# Designing a minibinder against a VapC45 PIN-like domain

The target is a VapC45 PIN-like domain-containing protein from Actinomycetota, and the sequence may cover just one domain.

Target sequence: MAARFFVDENDLALGKALAAMHDGVVYPGHPELPEVPRRTQDDLWLPVIGERQLVVITRDRRIRYRPVEKRAWVDHRVRGFVLTGTGSQSTTDSLAILERHWSALTALAEERPVGPWMHAVTTGSVREVDLS

Starting binder, a helical miniprotein of 83 residues: NKEEEDERILEQAKVLREIRKGLKKELFEEFKKLGEEELKEVAREYGVKSAKDAEDLADKVAGVVAIVKTSDFKKYLEAYEAQ

In silico complex, binder last:
């Protein structure tokens, strides 16, 4: 089965755990993602993720506010989810949030195959982020 | 110790996957016994919109239901370990 989600290196343990629970999850250094080895900078993997049509999952909530990364996200039509709020301070908490919402995240990825878009994910919600 | 915590998290994820696999298998056998209309109603409840045939529909619905019933990762694993 082709990869569907990419978890960035901000929390590699999250990516590995999520890959263990679900098919189609990749992370930096994953055998099925040779273009993105460990320690690849954001401006280098964002184009790959866009080209591969992977859906990003990240704990780096500041990506919503950094102009360079946000522009790259838009330019490469990236689709993704950003874990936000105080409930996502650990790998275990983040995994629990993602598992709580997993069916909804999967449905969104299928319903909106064309980016760019971003949703913020908390324990209680999945809300679209204004990228303009 | 972060390395020990990361290993524990990975093992917990593997345990949850095995639990879901077993639950899916049980649900699949139950859903195969349903009439077509009953199965389609369960599929509608869980948002499964298409399948190739009744067996494929039962498999897809069982997969989604297994995920939904185990979606509270921390709570479910605590209950499992208490068995």
């Amino acid at each position: 089965m082709a990869a569907r989600f990419f978890v960035d290196e901000n929390d590699l343990a999250l990516g590995k755990a999520l890959a263990a629970m679900h098919d189609g999850v990749v992370y930096p250094g994953h055998p099925e993602l040779p273009e993105v080895p460990r320690r690849t900078q954001d401006d280098l993997w964002l184009p790959v993720i866009g080209e591969r049509q992977l859906v990003v999952i990240t704990r780096d909530r500041r990506i919503r506010y950094r102009p360079v990364e946000k522009r790259a996200w838009v330019d490469h039509r990236v689709r993704g989810f950003v874990l936000t709020g105080t409930g996502s301070q650990s790998t275990t908490d983040s995994l629990a949030i993602l598992e709580r919402h997993w069916s909804a995240l999967t449905a969104l990825a299928e319903e909106r195959p064309v980016g760019p878009w971003m949703h913020a994910v908390t324990t209680g919600s999945v809300r679209e982020v204004d990228l303009s | 110790n972060k390395e020990e915590e990361d290993e524990r998290i990975l093992e917990q994820a593997k345990v949850l996957r095995e639990i879901r696999k077993g639950l899916k298998k049980e649900l699949f056998e139950e859903f195969k016994k349903l009439g077509e209309e009953e199965l389609k109603e369960v599929a509608r409840e869980y948002g499964v919109k298409s399948a190739k045939d009744a067996e494929d529909l039962a498999d897809k619905v069982a997969g989604v239901v297994a995920i939904v019933k185990t979606s509270d990762f921390k709570k479910y694993l605590e209950a499992y370990e208490a068995q």

The site is mostly helical, centred on target stretches A13 to D23 and S90 to S103, and mixes nonpolar side chains with charged ones. All structures and binding effects here are computed, not measured.

Each variant makes its swaps in the incumbent, the best binder so far, and is compared with it.

## 1. Shorter side chains

Problem: What happens when the binder takes I9V, L10A, R20Q and F73M?

Solution: Predicted affinity falls, and no reliable pose emerges. In the incumbent, I9 rests on target T91, L10 only grazes the target, R20 forms a salt bridge with target E99, and F73 covers target M21, L95, A96 and E99. Lost charge or nonpolar bulk could be responsible.

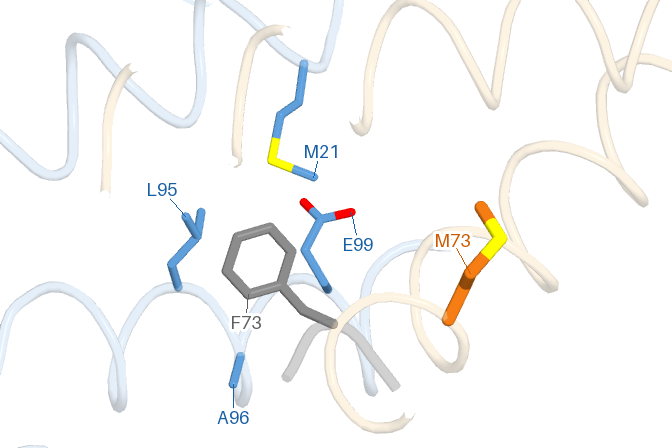
F73M overlaid on the earlier pose, with the old side chain gray, the new one orange, and target M21, L95, A96 and E99 blue. These views use one predicted model apiece and draw its polar contacts as dashes; some don't hold up in repeat predictions, and the text doesn't count them.

## 2. Tyrosine, asparagine and histidines

Problem: How do L16Y, R20N, S71H and K74H fare?

Solution: The variant underperforms in silico and finds no convincing placement. L16 originally packs against target M21, while R20 and K74 pair with target E99 and D93. Asparagine and mostly neutral histidine would be poor partners for those acids.

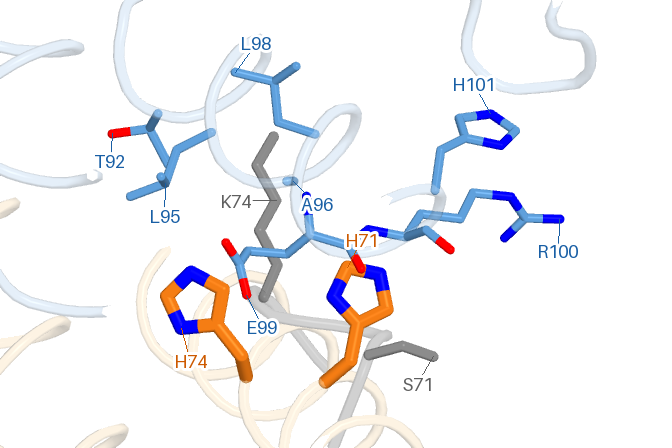
S71H and K74H overlaid on the earlier pose near target T92, A96, E99 and R100.

## 3. Helix 1 and a loop

Problem: What follows from D6Y, L10D, R20I and the loop swap K49Q?

Solution: The predicted effect is negative, with the binding geometry unresolved. Isoleucine cannot replace R20's salt bridge, and L10D puts an acid where leucine brushes target K16, A17 and A20. K49 starts with only marginal contact with target E111.

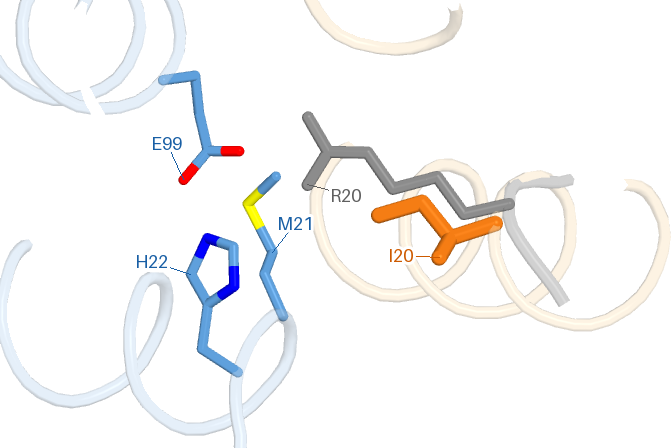
R20I on the earlier pose beside target M21, H22 and E99.

## 4. Along helix 1

Problem: Does the binder gain or lose from E5R, L10F and R20H?

Solution: The modelled interface deteriorates, leaving no dependable pose. E5 has no stable target contact and L10 very little. That casts suspicion on R20H, since histidine offers target E99 less reach and charge than arginine.

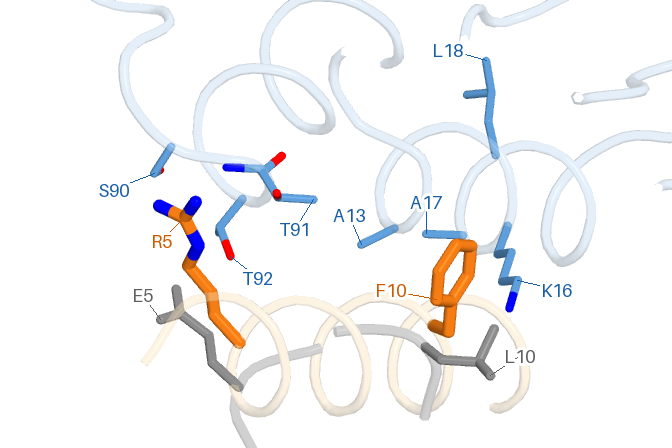
L10F and E5R on the earlier pose near target A13, K16, A17 and T91.

## 5. A charge reversal and an isomer

Problem: What do R20E and, in helix 3, I67L do?

Solution: The pair is predicted to diminish binding, and docking becomes uncertain. I67 merely skims target S103, and leucine is chemically similar. R20E seems the likelier cause, replacing attraction to target E99 with potential repulsion.

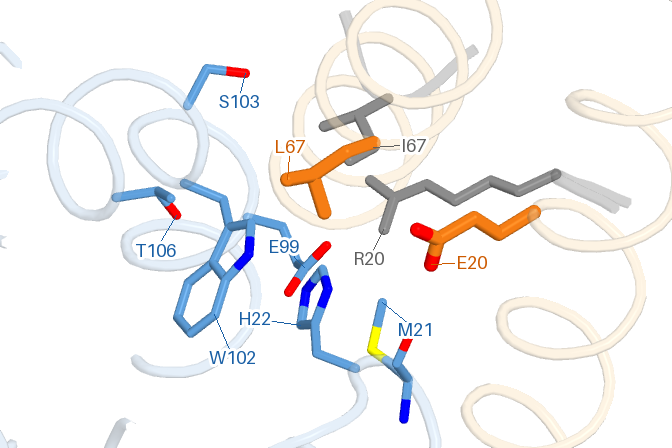
I67L and R20E on the earlier pose near target E99, W102 and S103.

## 6. Two charges removed

Problem: How does helix 1 respond to D6F and R20L?

Solution: Predicted affinity drops, without a trustworthy pose. D6 lies against target A13, where a ring may be too bulky, and leucine has no charge to offer target E99.

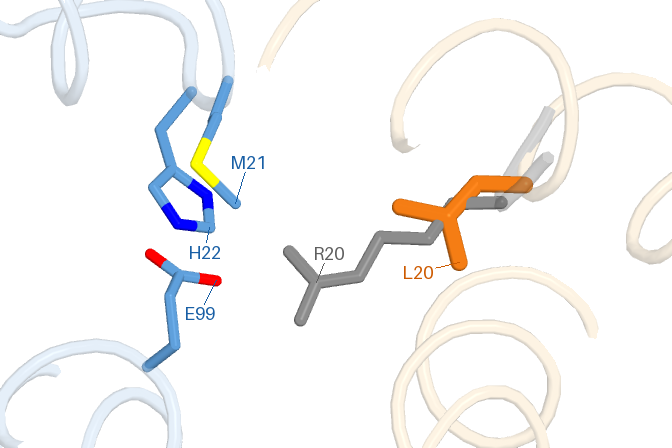
R20L on the earlier pose beside target M21, H22 and E99.

## 7. Lysines for arginines

Problem: What comes of E5A, I9L, R17K and R20K?

Solution: This variant underperforms in silico, again without a settled pose. The incumbent's R17 hydrogen-bonds to the target's A20 backbone, packs on M21 and pairs with D23. Lysine keeps the charge but lacks arginine's broad hydrogen-bonding group, which may matter at either position. Every R20 replacement so far has company, so its role remains an inference.

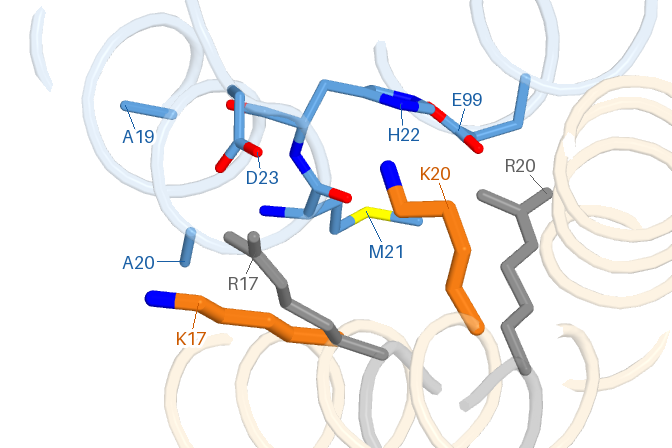
R17K and R20K on the earlier pose near target A20, M21, D23 and E99.

## 8. Helices 2 and 3

Problem: What is the effect of L39I in helix 2 with E81R in helix 3?

Solution: The variant outperforms in silico and becomes the incumbent. Neither position touches the target consistently, before or after, so contacts do not explain the gain. Both swaps carry forward.

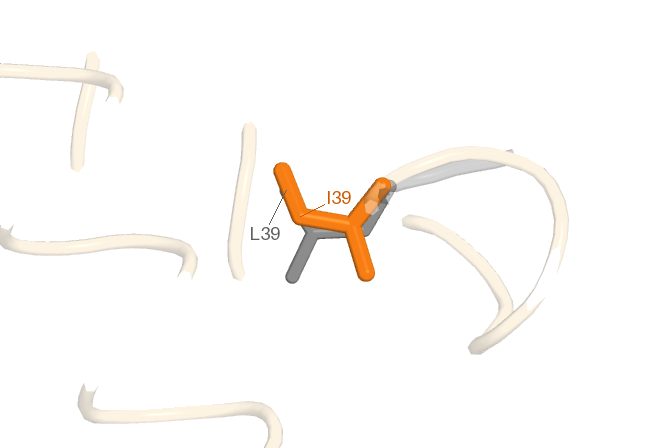
L39I, with the old binder overlaid on the new pose and no target residue near enough to draw.

## 9. Trading rings

Problem: How do I9F and F73L fare together?

Solution: Predicted affinity falls sharply, and no credible pose remains. I9 sits against target T91, where phenylalanine may crowd. Leucine may cover target M21, L95 and A96 less fully than F73's ring.

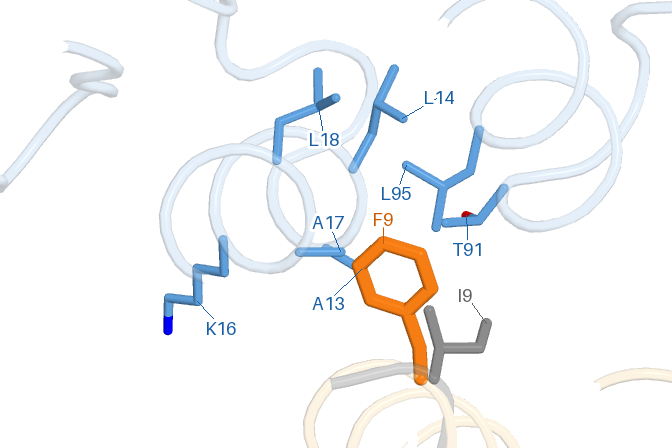
I9F on the earlier pose near target A13, A17, T91 and L95.

## 10. Glutamate and alanine

Problem: What happens with L16E and F73A?

Solution: The modelled interface deteriorates badly, and the binder cannot be placed reliably. Both original residues pack on target M21. Charging one and truncating the other probably strips nonpolar cover from that methionine.

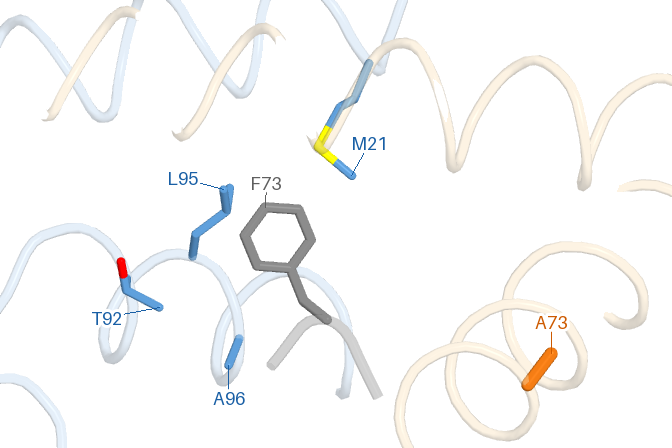
F73A on the earlier pose beside target M21, T92, L95 and A96.

## 11. Positions 17, 71 and 73

Problem: What results from R17E, S71I and F73Y?

Solution: The predicted effect is strongly negative, with no secure pose. R17E could repel target D23, while F73Y adds a hydroxyl to a nonpolar contact. S71, here resting on target R100, also gains bulk, so blame cannot be assigned.

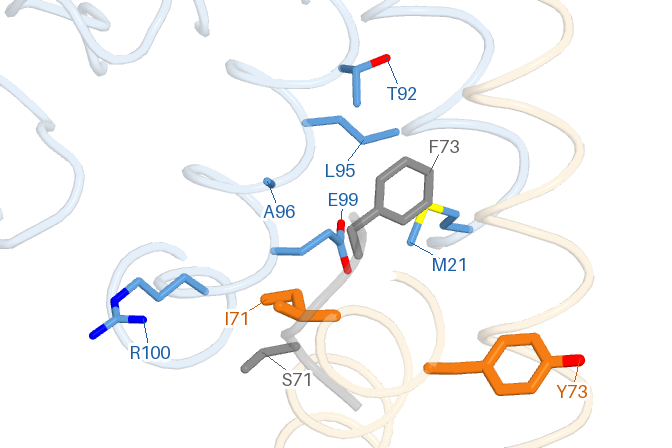
F73Y and S71I on the earlier pose near target M21, L95, A96 and R100.

## 12. Isoleucine and glutamine

Problem: Where do D6I and R17Q leave the binder?

Solution: They are predicted to diminish binding greatly, leaving its orientation uncertain. Glutamine can hydrogen-bond but cannot reproduce R17's salt bridge with target D23. Branched isoleucine may also fit poorly against target A13.

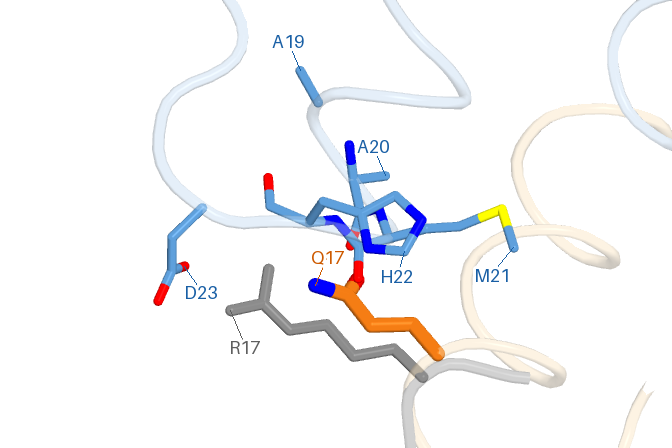
R17Q on the earlier pose beside target A20, M21 and D23.

## 13. From the first residue to helix 3

Problem: What do N1S, Q12F, F28E and I67E do?

Solution: Predicted affinity rises sharply, and this variant becomes the incumbent. Positions 1, 12 and 28 have no lasting target contact before or after. I67 packs on target W102, whereas E67 only brushes target H22, W102 and S103. These contacts do not account for the gain, and all four swaps carry forward.

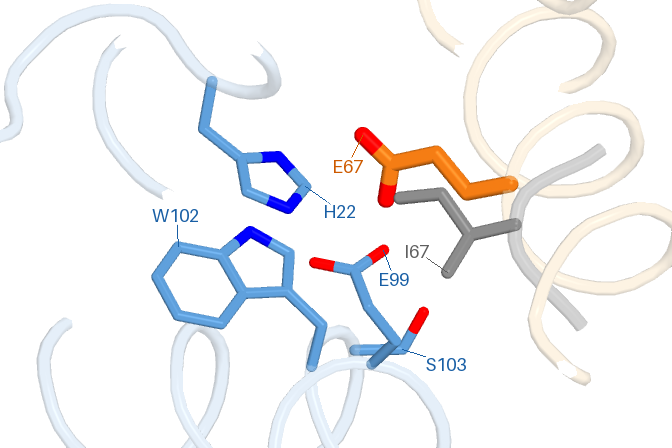
I67E near target H22, E99, W102 and S103.

## 14. Positions 13, 17 and 67

Problem: How does the new incumbent take A13E, R17Y and E67H?

Solution: The variant underperforms severely in silico and lacks a reliable pose. The binder's small A13 nestles against target A17 and M21, where glutamate would plausibly be too large and polar. Tyrosine also forfeits R17's charge pairing, while E67 has only faint contacts to lose.

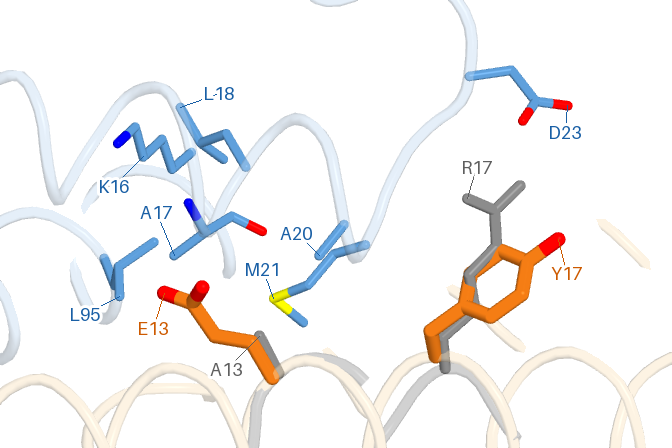
R17Y and A13E on the earlier pose near target A17, A20, M21 and D23.

## 15. Two charges in helix 3

Problem: What follows from S71R and F73E?

Solution: The modelled interface deteriorates markedly, with no clear pose. F73 now spans target M21, T92, L95, A96 and E99, an unpromising setting for an acid. Where S71 makes only light contact, arginine might repel target R100.

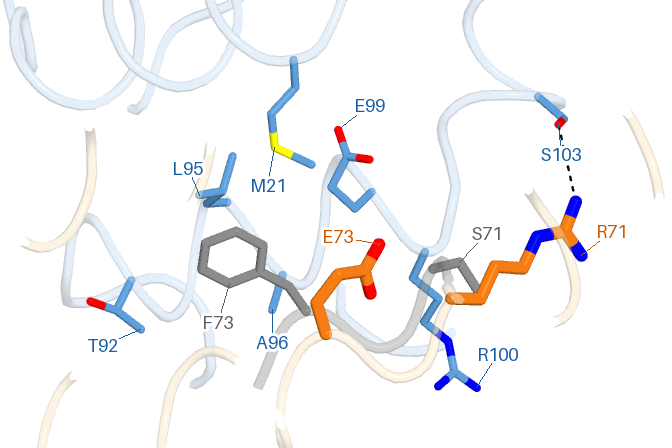
F73E and S71R near target M21, L95, E99 and R100.

## 16. Neighbours in helix 3

Problem: What comes of K69M, S71K and D72E?

Solution: The trio is predicted to boost binding greatly, and all three swaps are kept. Positions 69 and 72 make no steady target contact before or after, and K71 just grazes target A96. However, the pose shifts: I9 gains target T92, while R17 and R20 gain hydrogen bonds to the backbones of target M21 and E99, respectively. F73 leaves target M21 and L95, and K49 loses a salt bridge with target E111. The new seating may explain the gain, but no single swap can be credited.

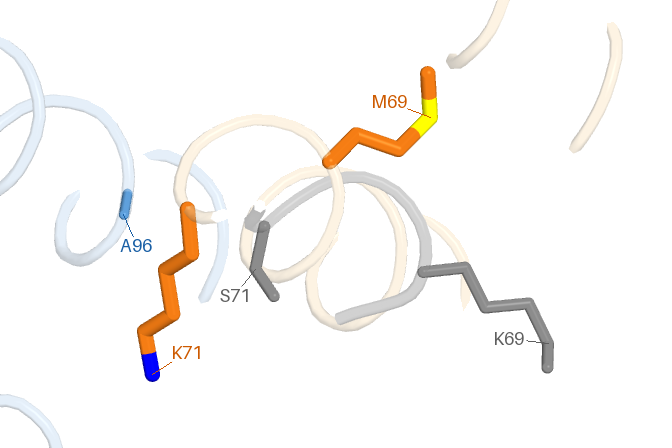
S71K and K69M near target A96, with the old binder overlaid on the new pose.

## The resulting design

Variant 16 is the best overall, far outperforming the start in silico with a confidently predicted interface. It carries N1S, Q12F, F28E, L39I, I67E, K69M, S71K, D72E and E81R.

Final sequence: SKEEEDERILEFAKVLREIRKGLKKELEEEFKKLGEEEIKEVAREYGVKSAKDAEDLADKVAGVVAEVMTKEFKKYLEAYRAQ

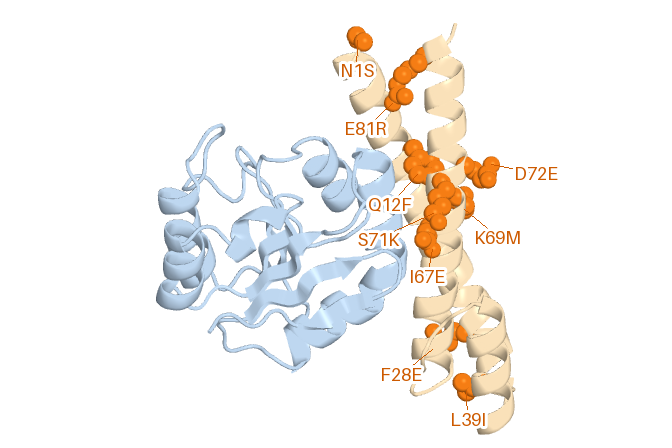
The final complex, with the target pale blue, the binder pale orange, and side chains that differ from the start as orange spheres.

## What this target wants

The predictions favor binder arginines at 17 and 20, each combining a backbone hydrogen bond with a salt bridge, to target D23 and E99 respectively. In helix 3, K74 pairs with target D93, and E67 now pairs with target R100.

They also favor nonpolar packing: small A13 and aliphatic L16 on target M21, I9 on target T91 and T92, and F73 on target T92. In the final pose, F12 reaches target L95, and T70 rests on target T92, L95 and A96.

The predictions argue against replacing R17, R20 or F73, even with similar residues, or adding acids at 13 and 16, although none of these swaps is tested alone. Every gain leaves those positions intact and changes residues at the edge of the interface or away from it.